Biochemist: What surface of the target does this nanobody cover?

Structural biologist: A helix, the loop after it and neighbouring strands of a DUF3617 family protein from a Verrucomicrobiota bacterium. All structures and binding effects here are computed, not measured.

Biochemist: The target's sequence is: MNLNPGYIWKRGWAVLVLCMLALGSASARAGDFKFEAQLVWATDDEKSPDNKHKPVDEETRKVFENLPLKWKHFFEVKRETSTVSKGGSKKMAMSERCSIEIRHIEGQKFEVTLFGSKDKVCSKQTQTLEKGKSLVVGGNAPNKTAWLVVLKRIE

The starting nanobody, numbered sequentially rather than by an antibody scheme, is: QVQLVESGGGLVQAGGSLRLSCTASGRTISTFSVAWFRQAPGKEREFLATVYGGDGSTYYMDSVKGRFTISRDKGKNTVYLQMDSLKPEDTAVYYCTAADEGEYINVYWGQGTQVTVSS

What does Tyr104→Phe + Asn106→Arg + Val107→Ile do in CDR3?

Structural biologist: Tyr104 hydrogen-bonds to the target's Lys120 and rests on Cys122. Asn106 hydrogen-bonds to Ser123 and Gln125, while Val107 touches Leu67 and pairs backbones with Val136. Predicted affinity decreases. No reliable pose emerges, so the cause is unclear.

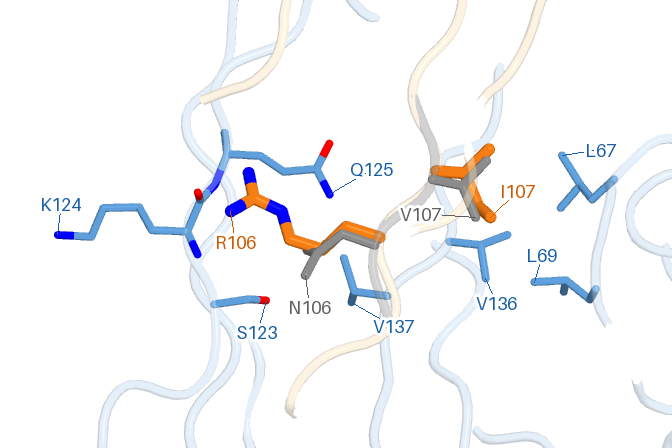
Val107→Ile and Asn106→Arg overlaid on the earlier pose near Leu67 and Gln125, with old side chains gray, new ones orange and target residues blue. The close-ups each come from a single predicted structure, whose polar contacts are dashed; a bond that most other predictions lack is treated as absent in the text.

Biochemist: And just Tyr104→Phe + Val107→Ile?

Structural biologist: Asn106 stays, while the residues facing Lys120 and Leu67 change. This variant is predicted to bind more weakly too. Its pose is uncertain, but the arginine cannot be the only problem.

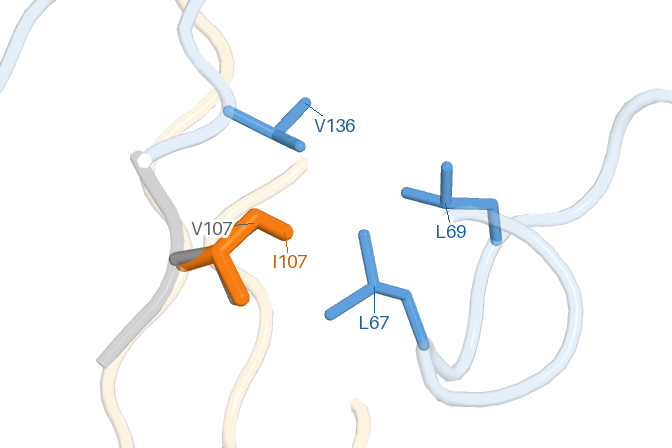
Val107→Ile beside the target's Leu67, Leu69 and Val136.

Biochemist: What about Asn106→Asp + Val107→Ile?

Structural biologist: The amide bonding to Ser123 and Gln125 becomes an acid, and the valine on Leu67 grows. Predicted affinity decreases, with no dependable geometry to separate the effects.

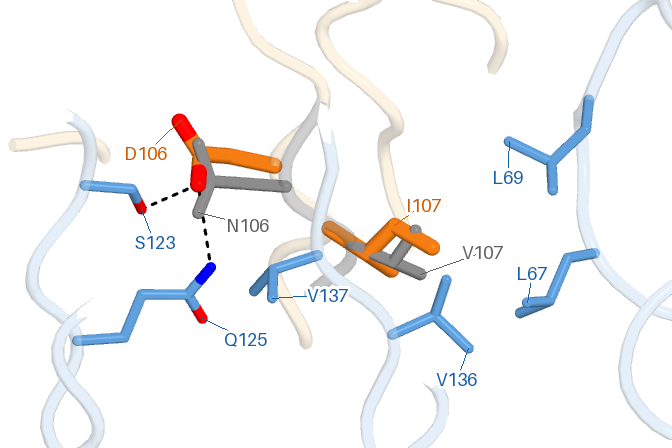
Val107→Ile and Asn106→Asp near Leu67, Ser123 and Gln125.

Biochemist: Val107→Leu alone?

Structural biologist: Valine lies against the target's Leu67 and Val136. With leucine, the nanobody is predicted to bind more weakly. The pose is unresolved, though losing beta-branching, which favors strand conformations, may matter.

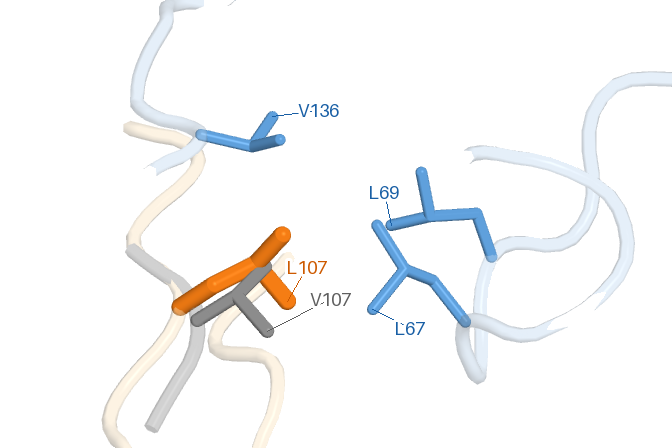
Val107→Leu with the target's Leu67, Leu69 and Val136.

Biochemist: How does Ala99→Glu + Ile105→Tyr + Tyr108→Ser fare?

Structural biologist: Within CDR3, Ala99 touches the target's Pro68 and Tyr108 touches Gln125. Ile105 nestles among Trp71, Gly138, Gly139 and Leu148, pairing backbones with Gly138. Predicted affinity decreases sharply. I have no trustworthy pose, but charge or extra bulk could disrupt those close nonpolar contacts.

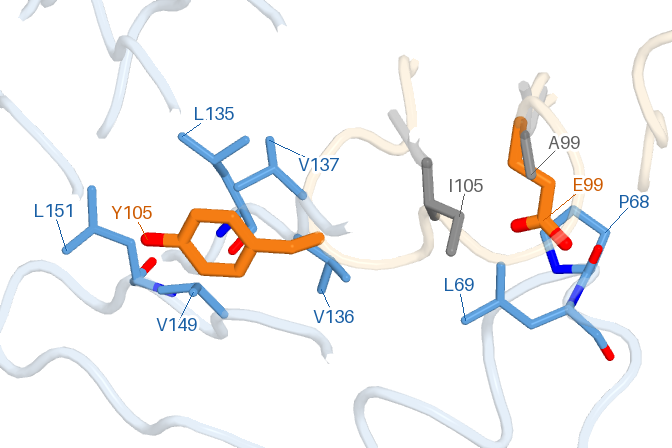
Ile105→Tyr and Ala99→Glu overlaid on the earlier pose, with Pro68, Leu69 and Val136.

Biochemist: And Ala35→Leu + Ile105→Val + Tyr108→Phe?

Structural biologist: Ala35 in CDR1 meets Pro68, while the other two contact Trp71 and Gln125, respectively. The variant is predicted to bind far more weakly, without a convincing pose. Valine may underfill isoleucine's space, though any of the swaps could be responsible.

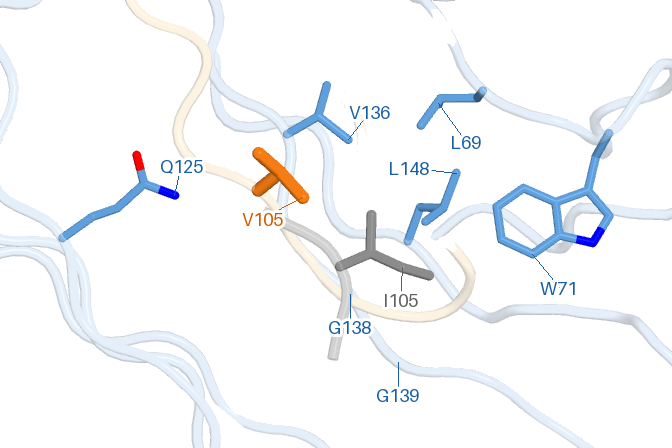
Ile105→Val overlaid on the earlier pose near Trp71, Gly138 and Leu148.

Biochemist: Val34→Ala + Tyr104→Leu?

Structural biologist: Val34 in CDR1 only grazes Pro68, and Tyr104 contacts Lys120 and Cys122. Predicted affinity decreases. With the placement uncertain, losing the aromatic ring and loosening the nanobody's core are both possible reasons.

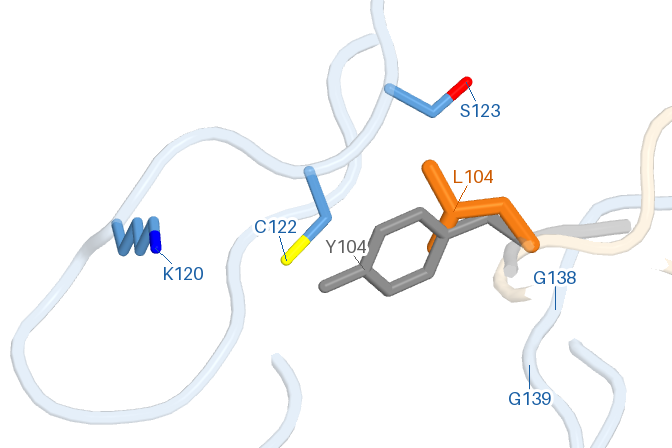
Tyr104→Leu beside the target's Lys120 and Cys122.

Biochemist: What happens with Gly102→Asp + Tyr108→Thr?

Structural biologist: Gly102's backbone hydrogen-bonds to the target's Asn140, and Tyr108 lies on Gln125. Weaker binding is predicted, with no settled pose. The loop may need glycine's flexibility, or threonine may cover too little surface.

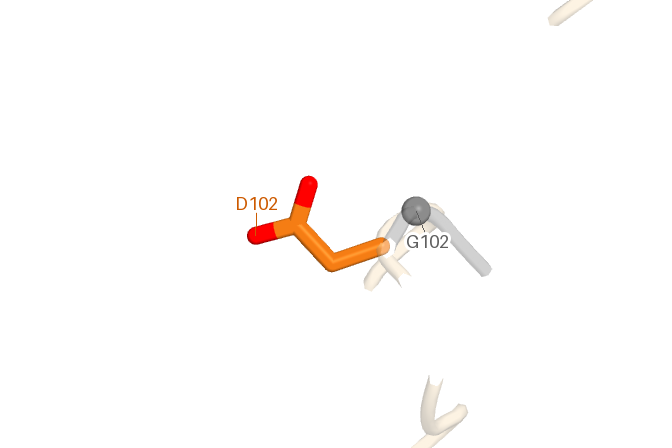
Gly102→Asp overlaid on the earlier pose, with no target residue close enough to draw.

Biochemist: And Glu103→Arg?

Structural biologist: This CDR3 glutamate merely brushes Lys120, Gly139 and Asn140. Predicted affinity increases, making this the running best. Arg103's backbone hydrogen-bonds to Asn140, perhaps steadying the loop. Its positive charge sits near the target's Lys120, however, so the contacts explain the gain only partly.

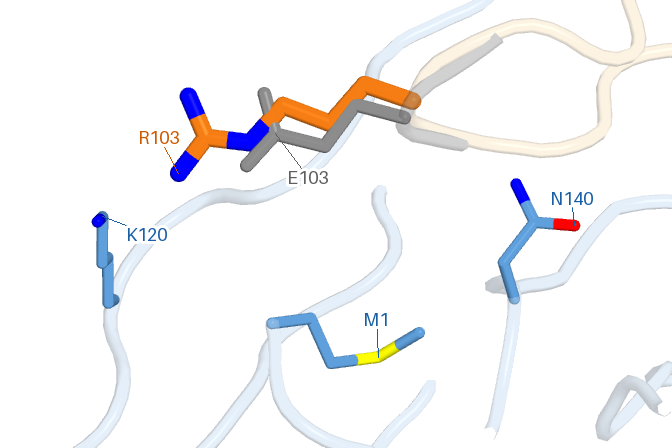
Glu103→Arg near the target's Lys120 and Asn140.

Biochemist: On that background, what about Glu101→Gln + Asn106→Arg + Val107→Ile?

Structural biologist: Glu101 lies against Leu69 and Lys70, bonding to the latter's backbone. Asn106 bonds to Ser123 and Gln125, and Val107 touches Leu67 and Val136. The variant is predicted to bind much more tightly and becomes the running best.

Gln101 hydrogen-bonds to the backbones of both Pro68 and Lys70, plausibly because an amide can donate as well as accept. Ile107 keeps the backbone pairing and additionally reaches Phe64 and Leu69, while Arg106 makes little contact. Around Pro68, the nanobody's Tyr52 takes over from Ser33, Ala35 and Ala99. No swap earns sole credit, and since the latter two appeared in variants with lower predicted affinity, context seems important.

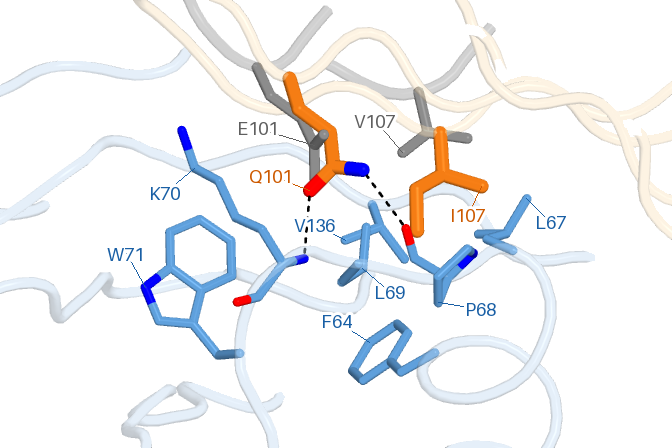
Val107→Ile and Glu101→Gln with Phe64, Leu67, Pro68, Leu69 and Lys70.

Biochemist: Thr50→Arg + Arg106→Lys?

Structural biologist: Thr50 in CDR2 now hydrogen-bonds to the backbone of the target's Asn66, and Arg106 skims the strands. Predicted affinity decreases steeply. Arg50 keeps that bond and adds contact with Asn66 and Pro68, while Lys106 remains peripheral, so the contacts don't explain the loss.

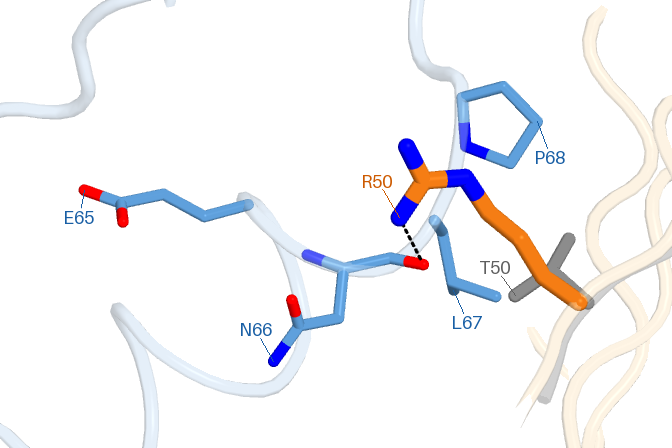
Thr50→Arg beside the target's Asn66, Leu67 and Pro68.

Biochemist: How about Asp55→Gly + Arg106→Tyr?

Structural biologist: Asp55 in CDR2 has no lasting target contact, and Arg106 only skirts Ser123, Gln125 and their neighbours. This pair is predicted to bind more tightly and is carried forward. Tyr106 hydrogen-bonds to Ser123 and lies across it, Gln125 and Val137. The nanobody's Val2 and Tyr108 also engage Gln127, though Gln101 loses one bond to Lys70. Gly55 stays clear of the target, so the ring covering the strands is the likelier cause.

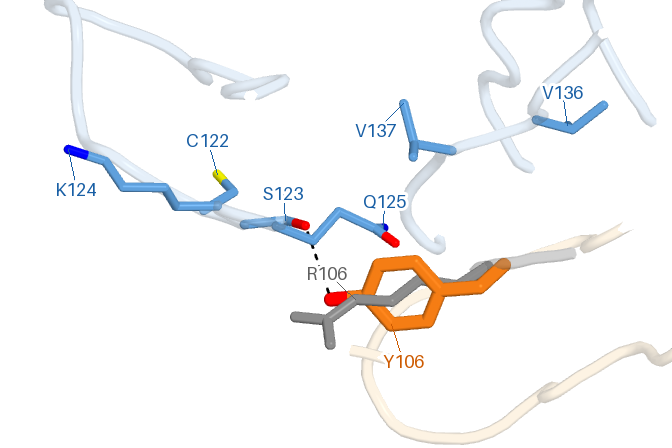
Arg106→Tyr with the target's Ser123, Gln125 and Val137.

Biochemist: Ser33→Thr + Gln101→Pro + Tyr106→Phe?

Structural biologist: Ser33 in CDR1 grazes Leu67, Gln101 grips the target loop's backbone, and Tyr106 bonds to Ser123. Predicted affinity decreases greatly, leaving no credible pose. Proline and phenylalanine both remove hydrogen-bonding groups, and proline could also distort CDR3.

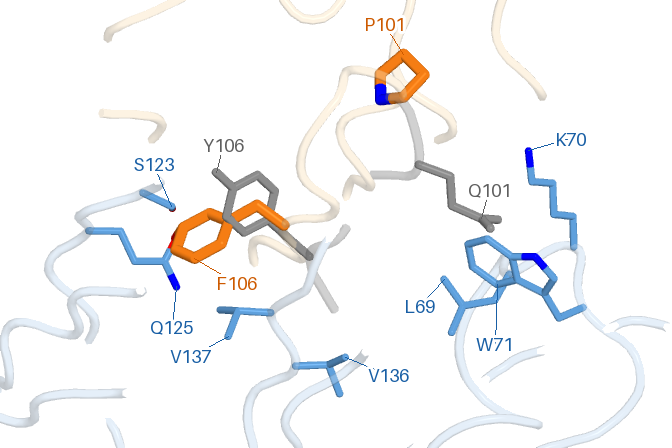
Tyr106→Phe and Gln101→Pro near Leu69, Lys70 and Ser123.

Biochemist: And Tyr104→Glu + Tyr108→Asn?

Structural biologist: Tyr104 rests on Cys122, while Tyr108 hydrogen-bonds to Gln125 and covers Gln127 and Leu135. Much weaker binding is predicted. The pose is doubtful, but smaller polar side chains probably cannot replace two broad rings.

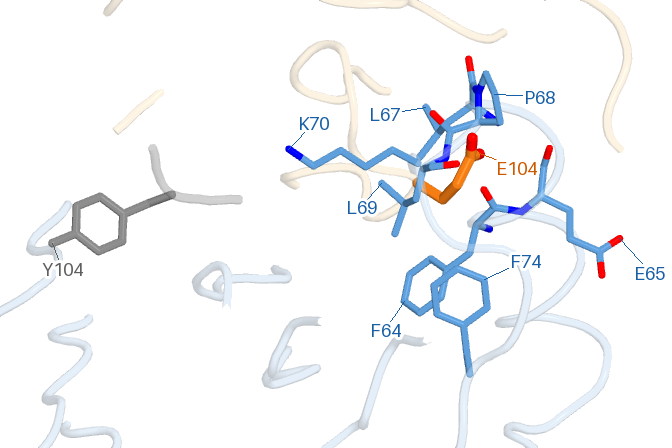
Tyr104→Glu overlaid on the earlier pose, with Phe64, Leu67 and Leu69.

Biochemist: What does Tyr52→Lys + Tyr104→Phe do?

Structural biologist: Tyr52 in CDR2 leans on Pro68, and Tyr104 on Cys122. Predicted affinity increases, giving a new running best. Lys52 and Phe104 keep those same contacts, so the gain has no evident structural explanation. Tyr104 was no longer bonding to Lys120, which may make its hydroxyl more dispensable than at the start.

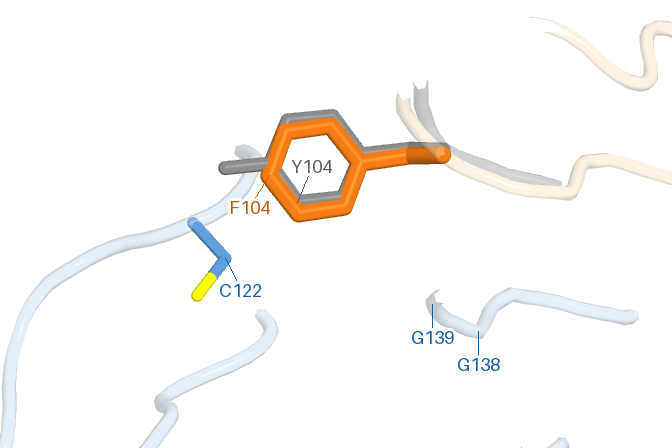
Tyr104→Phe beside the target's Cys122, Gly138 and Gly139.

Biochemist: Thr50→Leu + Gly102→Trp + Phe104→Asp?

Structural biologist: Thr50 bonds to Asn66's backbone and touches Leu67, Gly102 bonds to Asn140, and Phe104 covers Cys122. The variant is predicted to bind far more weakly. Lacking a firm pose, I can only suspect the lost hydroxyl, a crowded loop or the missing ring.

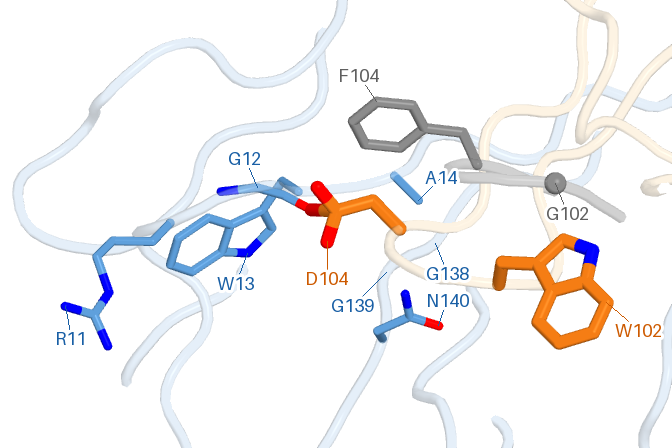
Phe104→Asp and Gly102→Trp near Gly138, Gly139 and Asn140.

Biochemist: And Gln101→Trp + Ile107→Glu?

Structural biologist: Gln101 bonds to the backbones of Pro68 and Lys70, and Ile107 sits among Phe64, Leu67, Leu69 and Val136. Predicted affinity decreases markedly. No pose is dependable, but burying an acid in that greasy patch is probably costly, as is losing the amide.

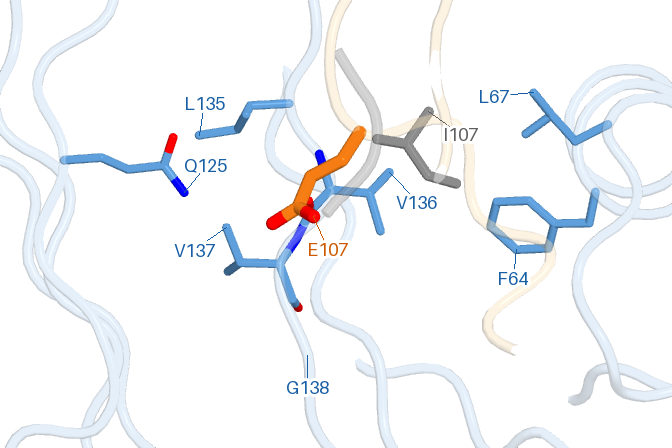
Ile107→Glu overlaid on the earlier pose near Phe64, Leu67 and Val136.

Biochemist: Which design comes out best overall?

Structural biologist: The one carrying Tyr52→Lys + Asp55→Gly + Glu101→Gln + Glu103→Arg + Tyr104→Phe + Asn106→Tyr + Val107→Ile. It is predicted to bind much more tightly than the start, with a confidently modelled interface.

Its sequence is: QVQLVESGGGLVQAGGSLRLSCTASGRTISTFSVAWFRQAPGKEREFLATVKGGGGSTYYMDSVKGRFTISRDKGKNTVYLQMDSLKPEDTAVYYCTAADQGRFIYIYWGQGTQVTVSS

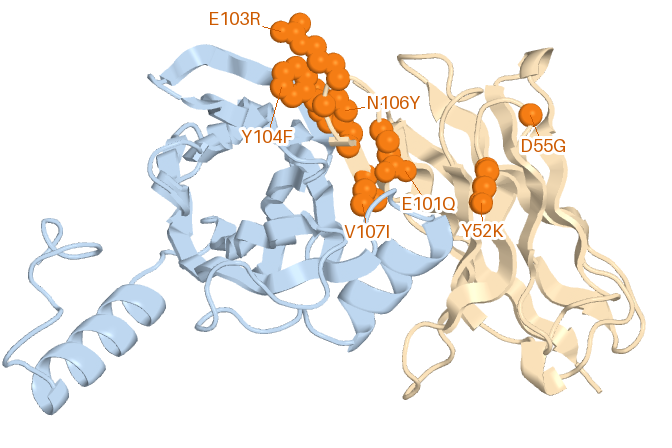
The final complex, with the target pale blue, the nanobody pale orange and side chains that differ from the start as orange spheres.

Biochemist: So what does this target want from a binder?

Structural biologist: The predictions favor a CDR3 that pairs its backbone with the target's Val136 and Gly138. Isoleucine at binder position 105 fills the space by Trp71 and Leu148, and another at 107, in the right context, reaches Phe64, Leu67 and Leu69. Aromatic rings at 104, 106 and 108 cover the strands around Cys122, Gln125 and Leu135. Gln101 and Thr50 hydrogen-bond to the target's backbone between Asn66 and Lys70, while the backbones of Gly102 and Arg103 hold Asn140.

They disfavor an acid or leucine at 107, resizing Ile105, replacing Gly102 or Thr50, bulk or proline at 101, and losing the rings at 104 or 108. Most of those swaps came in combinations without reliable poses, so each individual warning is tentative.